# Side-chain replacements in a minibinder for a Nudix hydrolase domain protein

The target is a Nudix hydrolase domain-containing protein from Candidatus Paceibacterota.

Target sequence: MATNLPKQKTLIRPGVKALIVHQNKVLVIKEHVIKNGKTVDVNDFPGGGIEFGESLRETLIREVKEEVGLDINIKQVVGAWDFVMGELEHELPEKCGVQIVCIGYECSLKTKQKIDTTKNPAKEDIFEAKWYSKEELLANNGKMFGHPGMIEAIKKLNI

Starting binder: MEEFEDFSFMSAAELRPLLQQLIRELQEAIRSGNSEEAERVLRLIAQAVRAYNRQAERERRRER

A model of the two together, with the target as the first chain:
């Protein structure tokens, strides 16, 4: 039991993610994150944390536009997942850190559009956005993604 | 059936197991294909998280 912990960040952050489908492919972003003091690349879907005063769907539409420059239609929830984010090692519930709890929505493009990641918020380090087939995403037991819930969401897509 | 939860009267210690339960309910709604329920439960999680963060910060300030 820790007796003299520093200030802690938010322990749980709810969020929303877009599995955007276009021509039977899904958009995947890559971003730099710091893990155990090292920069690593991770694959993720566009989206972000829920803000006070926004509905879940409003948050998703805004985050997708900010991160990848796309206007989307939201179809349905296809999955949920959670993971621990941050440099701090921790054991729940006694350690500090941030646990992200997300739902994923199947989405489509409103119109033909070009991806634009050059306008994303400065605190997000997205450096690539690319379309992948379902087969590519599920290859090697879904090794691209770090969470089984993301893999299950991909499997539920209507593609 | 509408659910109304008043999280303002719960301590951080009380809210933590509630959040864990809500996460399990979210996963169940997803597994059953109930998108409306999944969205409802995530909104409850967001409300409970907001209450949790406020209570934890209040407790930390008093210890200074």
């Amino acid at each position: 039991m820790a007796t003299n912990l520093p200030k802690q960040k938010t322990l749980i952050r709810p969020g929303v993610k877009a599995l955007i489908v276009h021509q039977n492919k899904v958009l995947v972003i890559k971003e730099h994150v710091i893990k155990n003091g090292k920069t690593v690349d991770v694959n993720d879907f566009p989206g972000g944390g829920i803000e006070f005063g926004e509905s879940l769907r409003e948050t998703l539409i805004r985050e997708v536009k900010e991160e990848v420059g796309l206007d989307i239609n939201i179809k349905q929830v296809v999955g949920a997942w959670d993971f621990v984010m941050g440099e701090l090692e921790h054991e729940l519930p006694e350690k500090c850190g941030v646990q992200i709890v997300c739902i994923g929505y199947e989405c489509s493009l409103k119109t033909k559009q070009k991806i634009d990641t050059t306008k994303n918020p400065a605190k997000e380090d997205i450096f690539e956005a690319k379309w992948y087939s379902k087969e590519e995403l599920l290859a090697n037991n879904g090794k691209m993604f770090g969470h089984p819930g993301m893999i299950e969401a991909i499997k539920k897509l209507n593609i | 059936m509408e659910e109304f939860e008043d999280f303002s009267f719960m301590s951080a210690a009380e809210l933590r197991p509630l959040l864990q339960q809500l996460i399990r309910e979210l996963q169940e709604a997803i597994r059953s294909g109930n998108s409306e329920e999944a969205e409802r439960v995530l909104r409850l999680i967001a409300q409970a998280v907001r209450a949790y963060n406020r209570q934890a910060e209040r407790e930390r300030r008093r210890e200074r």

All structures and binding changes here are computed predictions, not measurements.

## L19Y/S35T/A56S

What happens to affinity when L19Y/S35T/A56S is introduced into the binder?

Prediction: Affinity falls.

In the starting design, our baseline, Leu19 on the first helix rests against target Ile12. On the second helix, Ser35 hydrogen-bonds to the backbone of target Val77, while Ala56 has no stable partner. The variant cannot be placed reliably, so its contacts offer no explanation.

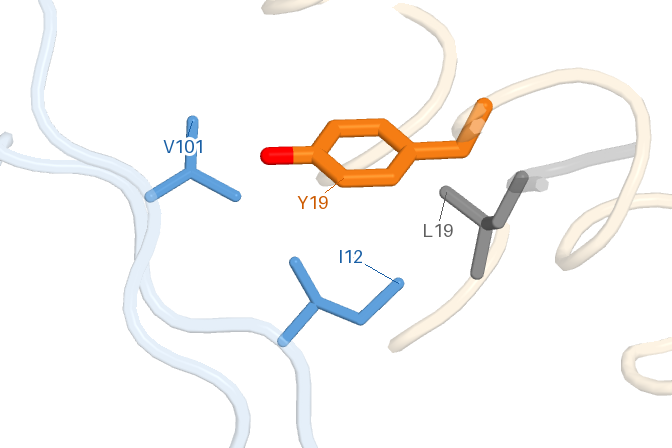
L19Y near target Ile12 and Val101, with the old side chain gray, the new one orange and target residues blue. Here and below, any dashes link polar atoms that lie close in one sampled model; some don't hold up in repeat predictions, and the text doesn't count them.

## I23L/A38M/Y52F

Does I23L/A38M/Y52F push affinity up or down?

Prediction: Down.

Binder Ile23 and Ala38 meet target Val101 and Val77 respectively, while Tyr52 makes no lasting contact. All the replacements are hydrophobic, but a reshaped or longer side chain may fit less well. The variant's position is too uncertain to tell.

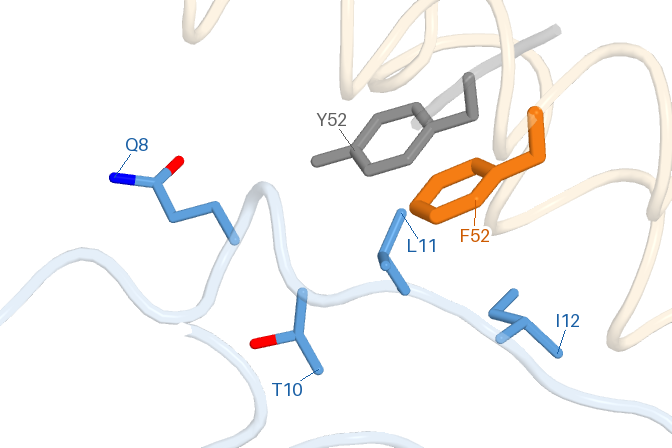
Y52F near target Gln8, Thr10, Leu11 and Ile12.

## I23D/N53S/R64L

Is binding better after I23D/N53S/R64L, or not?

Prediction: No, it's worse.

Binder Asn53 only grazes target Leu11, and the terminal Arg64 has no regular partner. The likelier problem is Asp23, which puts a charge where isoleucine covered target Val101. No dependable pose emerges to confirm this.

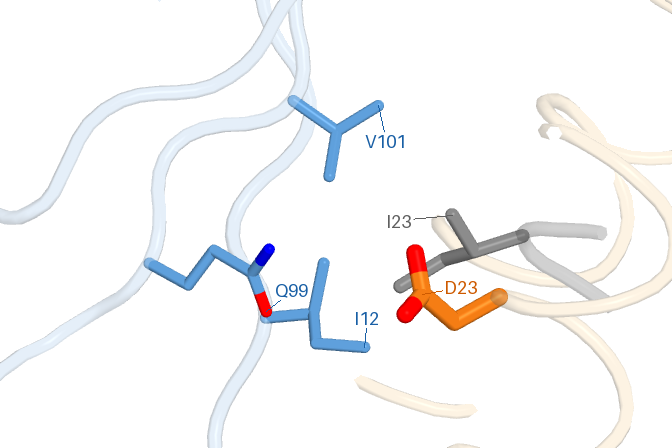
I23D near target Ile12, Gln99 and Val101.

## Q27N/S35T

How does affinity respond to Q27N/S35T?

Prediction: It drops.

Binder Gln27 just brushes target Asp82, and asparagine shortens its reach. Threonine preserves the hydroxyl that Ser35 offers to the target's Val77 backbone. Both changes are conservative, yet the variant finds no convincing placement, and the cause is unclear.

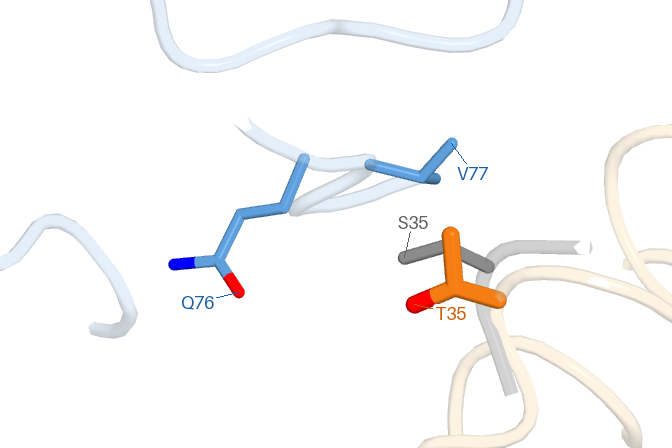
S35T beside target Gln76 and Val77.

## R16H/E39T/R60L

Which way does R16H/E39T/R60L move affinity?

Prediction: Downward.

Binder Arg16 and Arg60 make little contact, but Glu39 forms a salt bridge with target Arg57, hydrogen-bonds to Tyr105 and leans on Leu56. Threonine is shorter and uncharged, so losing that anchor is a plausible cause, though the new pose is unresolved.

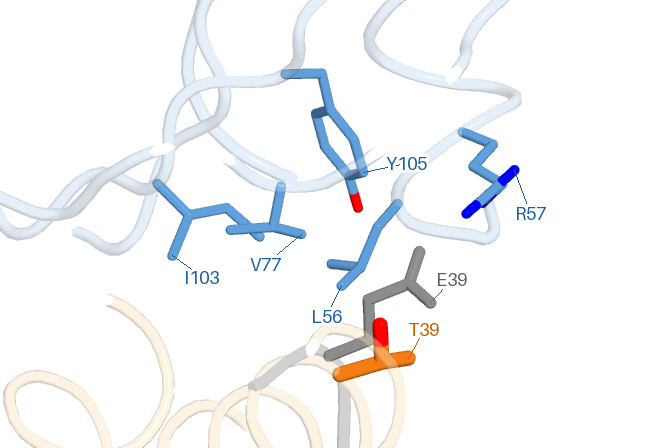
E39T, overlaid on the baseline pose, near target Leu56, Arg57 and Tyr105.

## I30L/L42K/R50F

Does I30L/L42K/R50F improve binding?

Prediction: No, it's much worse.

Binder Ile30 lies over target Val77, Gly79 and Ala80, and Arg50 lies against target Phe52. Leu42 occupies a hydrophobic patch formed by the target's Pro14, Ile50, Leu56 and Ile103. With no reliable pose, the chief suspect is Lys42, since burying a charge there should be costly.

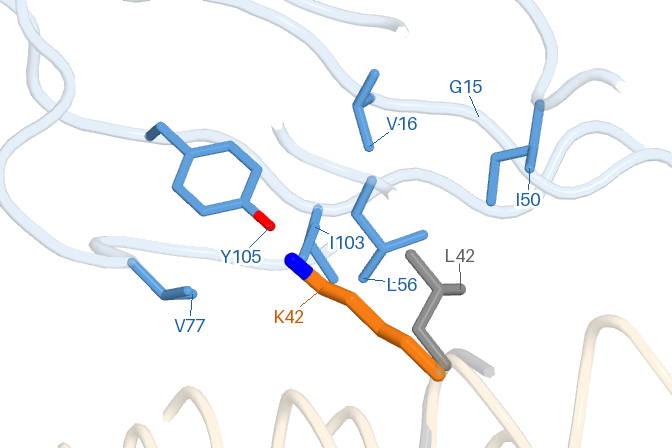
L42K, overlaid on the baseline pose, near target Ile50, Leu56 and Ile103.

## E39D/V49W/R50L

What does E39D/V49W/R50L do to affinity?

Prediction: Affinity declines.

Aspartate keeps binder Glu39's charge but may fall short of target Arg57 and Tyr105. Tryptophan adds considerable bulk where Val49 meets target Ile12, and leucine replaces the long Arg50 beside target Phe52. The complex is too uncertain to separate these effects.

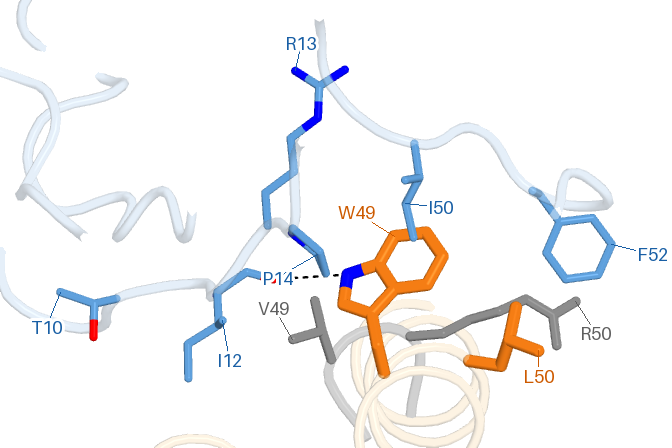
V49W and R50L near target Ile12, Pro14, Ile50 and Phe52.

## E39M/L42R/N53Y

Does affinity go up or down with E39M/L42R/N53Y?

Prediction: Down, sharply.

Binder Met39 cannot form the salt bridge to target Arg57, Arg42 brings charge to the hydrophobic patch, and Tyr53 enlarges a peripheral residue. There is no trustworthy pose, but the result echoes the Lys42 variant. The baseline remains the starting design.

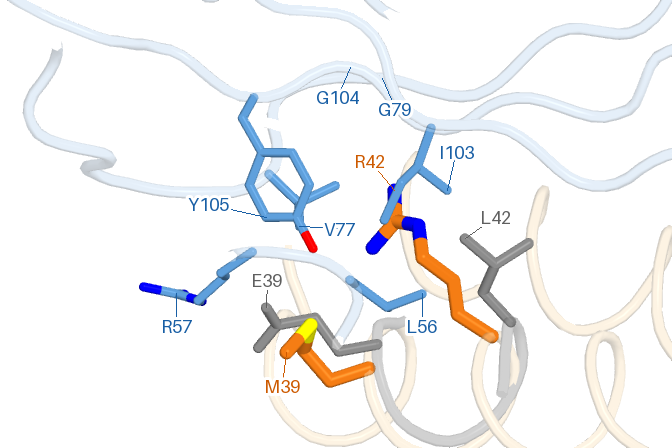
L42R and E39M, overlaid on the baseline pose, near target Leu56, Arg57, Ile103 and Tyr105.

## I23F/L42F/A56S

Is binding stronger after I23F/L42F/A56S, or not?

Prediction: Yes, much stronger.

Binder Phe42 keeps leucine's partners and extends to target Val101 and Cys102. Phe23 still meets Val101, and Ser56 gains a hydrogen bond to the backbone of target Gln8.

The pose shifts too. Binder Gln27 now hydrogen-bonds to the target's Ala80 backbone, while Glu39 slips off target Leu56. The rings probably cover the hydrophobic surface more fully, although no replacement can take sole credit. This becomes the baseline.

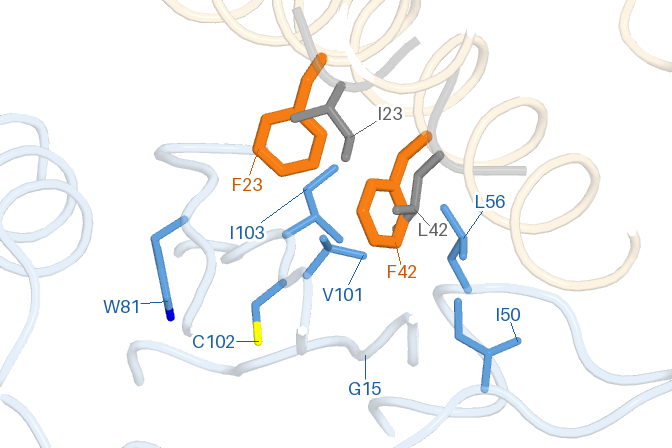
L42F and I23F near target Ile50, Leu56, Trp81, Val101, Cys102 and Ile103.

## S35T/A46V/R64Q

What happens to affinity when S35T/A46V/R64Q is introduced?

Prediction: Affinity rises.

Binder Thr35 keeps serine's contact with target Gln76 and its hydrogen bond to the Val77 backbone, and now nestles against Val77 as well. Val46 presents more hydrophobic surface than alanine to target Pro14, while Gln64 remains unengaged. Elsewhere, binder Phe23 reaches target Ala80 and Glu39 regains Leu56, though Phe42 leaves Ile50.

S35T appeared in earlier losing variants, so its value may depend on the accompanying residues. All three replacements join the baseline.

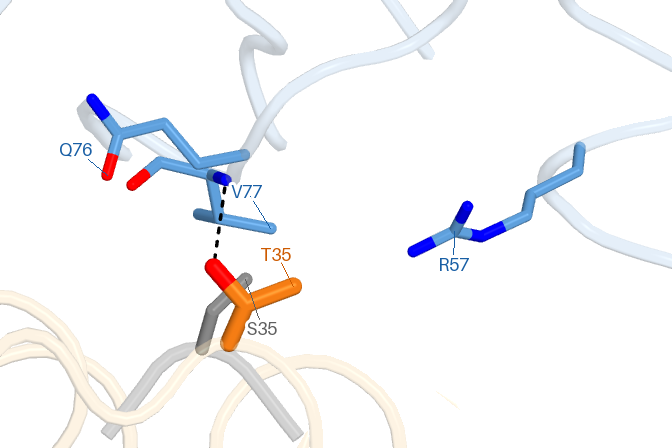
S35T near target Arg57, Gln76 and Val77.

## Q27V/F42M/N53M

Does Q27V/F42M/N53M push affinity up or down?

Prediction: Down, a long way.

Binder Val27 loses the hydrogen bond to the target's Ala80 backbone. Met53 gives up asparagine's bond to the Ile12 backbone and meets target Phe52 instead. Met42 stays in the hydrophobic patch but trades Cys102 for Ile50. The binder adopts a different pose, suggesting that the lost bonds and rigid ring helped position it.

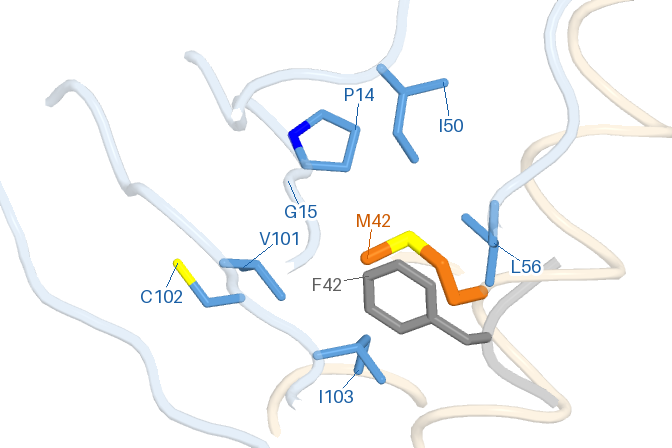
F42M among target Pro14, Ile50, Leu56, Val101, Cys102 and Ile103.

## L19Y/R60W

Is binding better after L19Y/R60W, or not?

Prediction: Better, yes.

Binder Leu19 only skimmed target Ile12, whereas Tyr19 sets its ring against Val101 and hydrogen-bonds to Asp82 and Gln99. Trp60 spreads across target Gln8 and Lys9, where arginine met only Gln8. Binder Tyr52 and Ser56 also gain hydrogen bonds to target Thr10.

L19Y was part of a loss on the starting design, so the shifted pose may be what lets tyrosine's hydroxyl find partners. This is the new baseline.

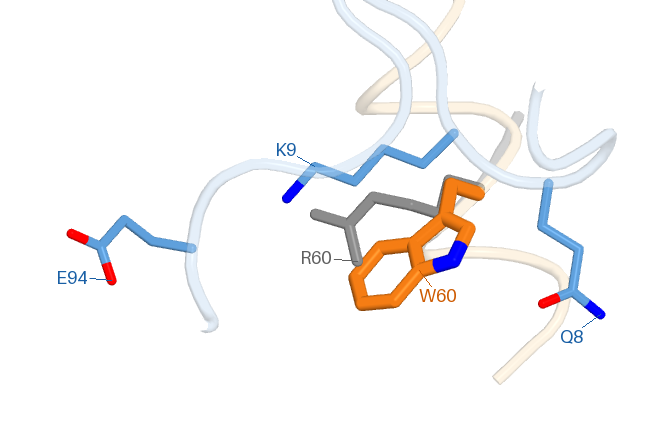
R60W near target Gln8, Lys9 and Glu94.

## Y19M/V49F

How does affinity respond to Y19M/V49F?

Prediction: It falls.

Binder Met19 rests on target Ile12, with no hydroxyl for Asp82 or Gln99. Phe49 keeps valine's contacts with target Ile12 and Pro14 and adds Val101, but binder Arg50 loses its hydrogen bond to the target's Ile50 backbone. The extra hydrophobic contact apparently cannot make up for the missing polar ones.

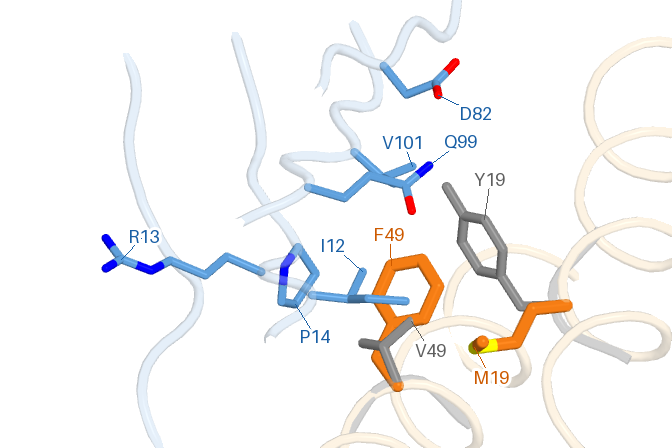
V49F and Y19M near target Ile12, Pro14, Asp82, Gln99 and Val101.

## I30G/E39M/F42L

Which way does I30G/E39M/F42L move affinity?

Prediction: Steeply down.

Glycine removes the binder side chain covering target Val77 through Ala80 and may loosen the first helix. Met39 lacks the charge to pair with target Arg57, and Leu42 offers the hydrophobic patch less surface. With several anchors altered and no credible pose, the blame cannot be divided.

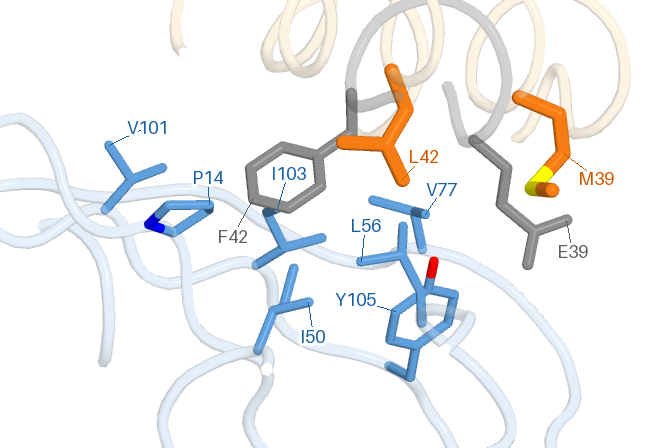
F42L and E39M near target Pro14, Leu56, Val101, Ile103 and Tyr105.

## Y19V/I30S/T35V

Does Y19V/I30S/T35V improve binding?

Prediction: No, it weakens.

Binder Val19 loses the hydrogen bonds to target Asp82 and Gln99. Ser30 bonds to the target's Gly79 backbone but covers far less of that strand than isoleucine. Val35 resembles threonine in shape, yet has no hydroxyl for the target's Val77 backbone. Binder Gln27 also releases target Ala80, and these losses seem to outweigh a new salt bridge from binder Glu63 to target Lys7.

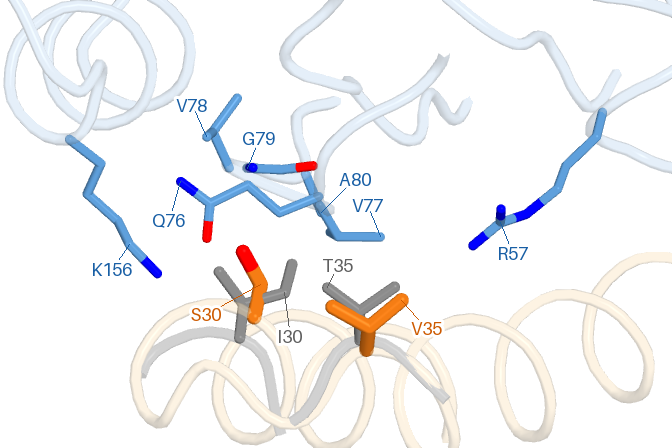
I30S and T35V near target Gln76 through Ala80 and Lys156.

## A38M/R43V/W60H

What does A38M/R43V/W60H do to affinity?

Prediction: Affinity drops.

Binder Met38 and Val43 keep their predecessors' partners, target Val77 and Leu56 respectively. The smaller His60 holds target Lys9 but loses Gln8. Binder Thr35 also loses its bond to the Val77 backbone, perhaps because the bulkier Met38 nudges it away. Binder Glu63 again pairs with target Lys7 without rescuing the variant.

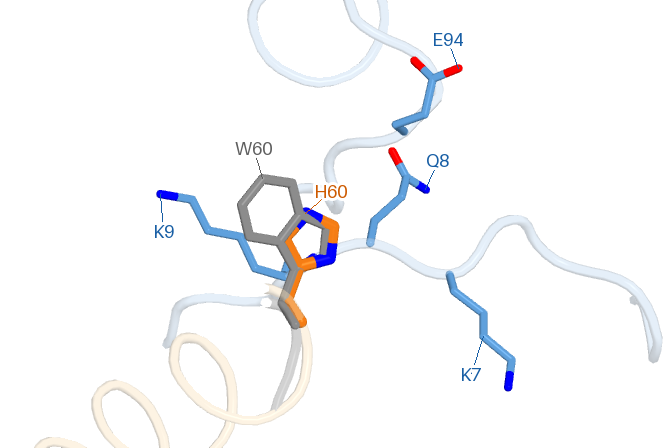
W60H near target Lys7, Gln8, Lys9 and Glu94.

## F23H/A38H/F42L

Does affinity go up or down with F23H/A38H/F42L?

Prediction: Far down.

Binder His23 stays against target Ala80, Trp81 and Asp82 but loses Val101. Leu42 keeps target Leu56 and Ile103 while leaving Pro14, Val101 and Cys102. His38 still meets target Val77, and binder Tyr19 loses its bond to target Gln99. Poorer coverage of the hydrophobic center is the likely cost.

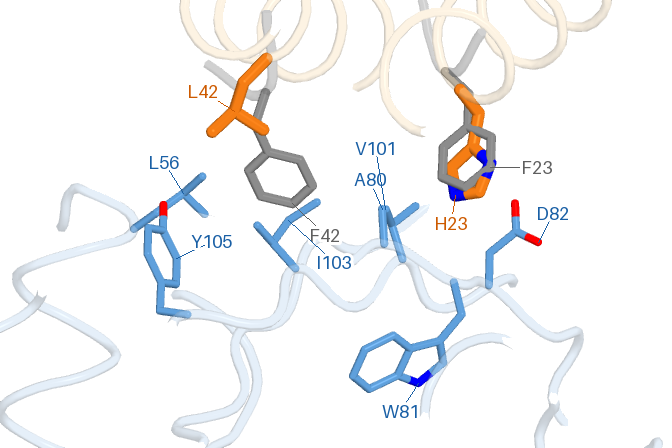
F42L and F23H near target Leu56, Ala80, Trp81, Asp82, Val101 and Ile103.

## What this target wants from a binder

The best design carries L19Y/I23F/S35T/L42F/A46V/A56S/R60W/R64Q. It has a confidently modelled interface and is predicted to bind far better than the start.

Final binder: MEEFEDFSFMSAAELRPLYQQLFRELQEAIRSGNTEEAERVFRLIVQAVRAYNRQSEREWRREQ

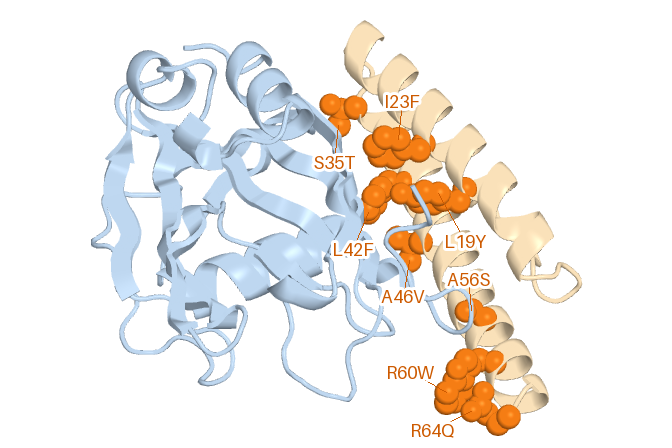
The final complex, with the target pale blue, the binder pale orange and the side chains that differ from the start as orange spheres.

Because replacements came in groups, preferences at single positions are inferences. At the center, the predictions favor phenylalanine at binder positions 23 and 42, covering the target's hydrophobic surface around Val101. Binder Ile30 covers target Val77 through Ala80, with compact hydrophobic residues at 38, 46 and 49 completing the fit.

Around that center, they favor polar side chains with the right reach. Binder Tyr19 bonds to target Asp82 and Gln99, and Glu39 to Arg57 and Tyr105. Binder Gln27, Thr35, Arg50, Asn53 and Ser56 all bond to the target's backbone. Near the binder's end, a broad ring such as Trp60 suits target Gln8 and Lys9.

The predictions argue against charge at binder positions 23 and 42, shrinking either phenylalanine or Ile30, adding bulk at 38 or 49, and shortening or neutralizing Glu39. They also discourage trading the surrounding hydrogen bonds for hydrophobic contact alone.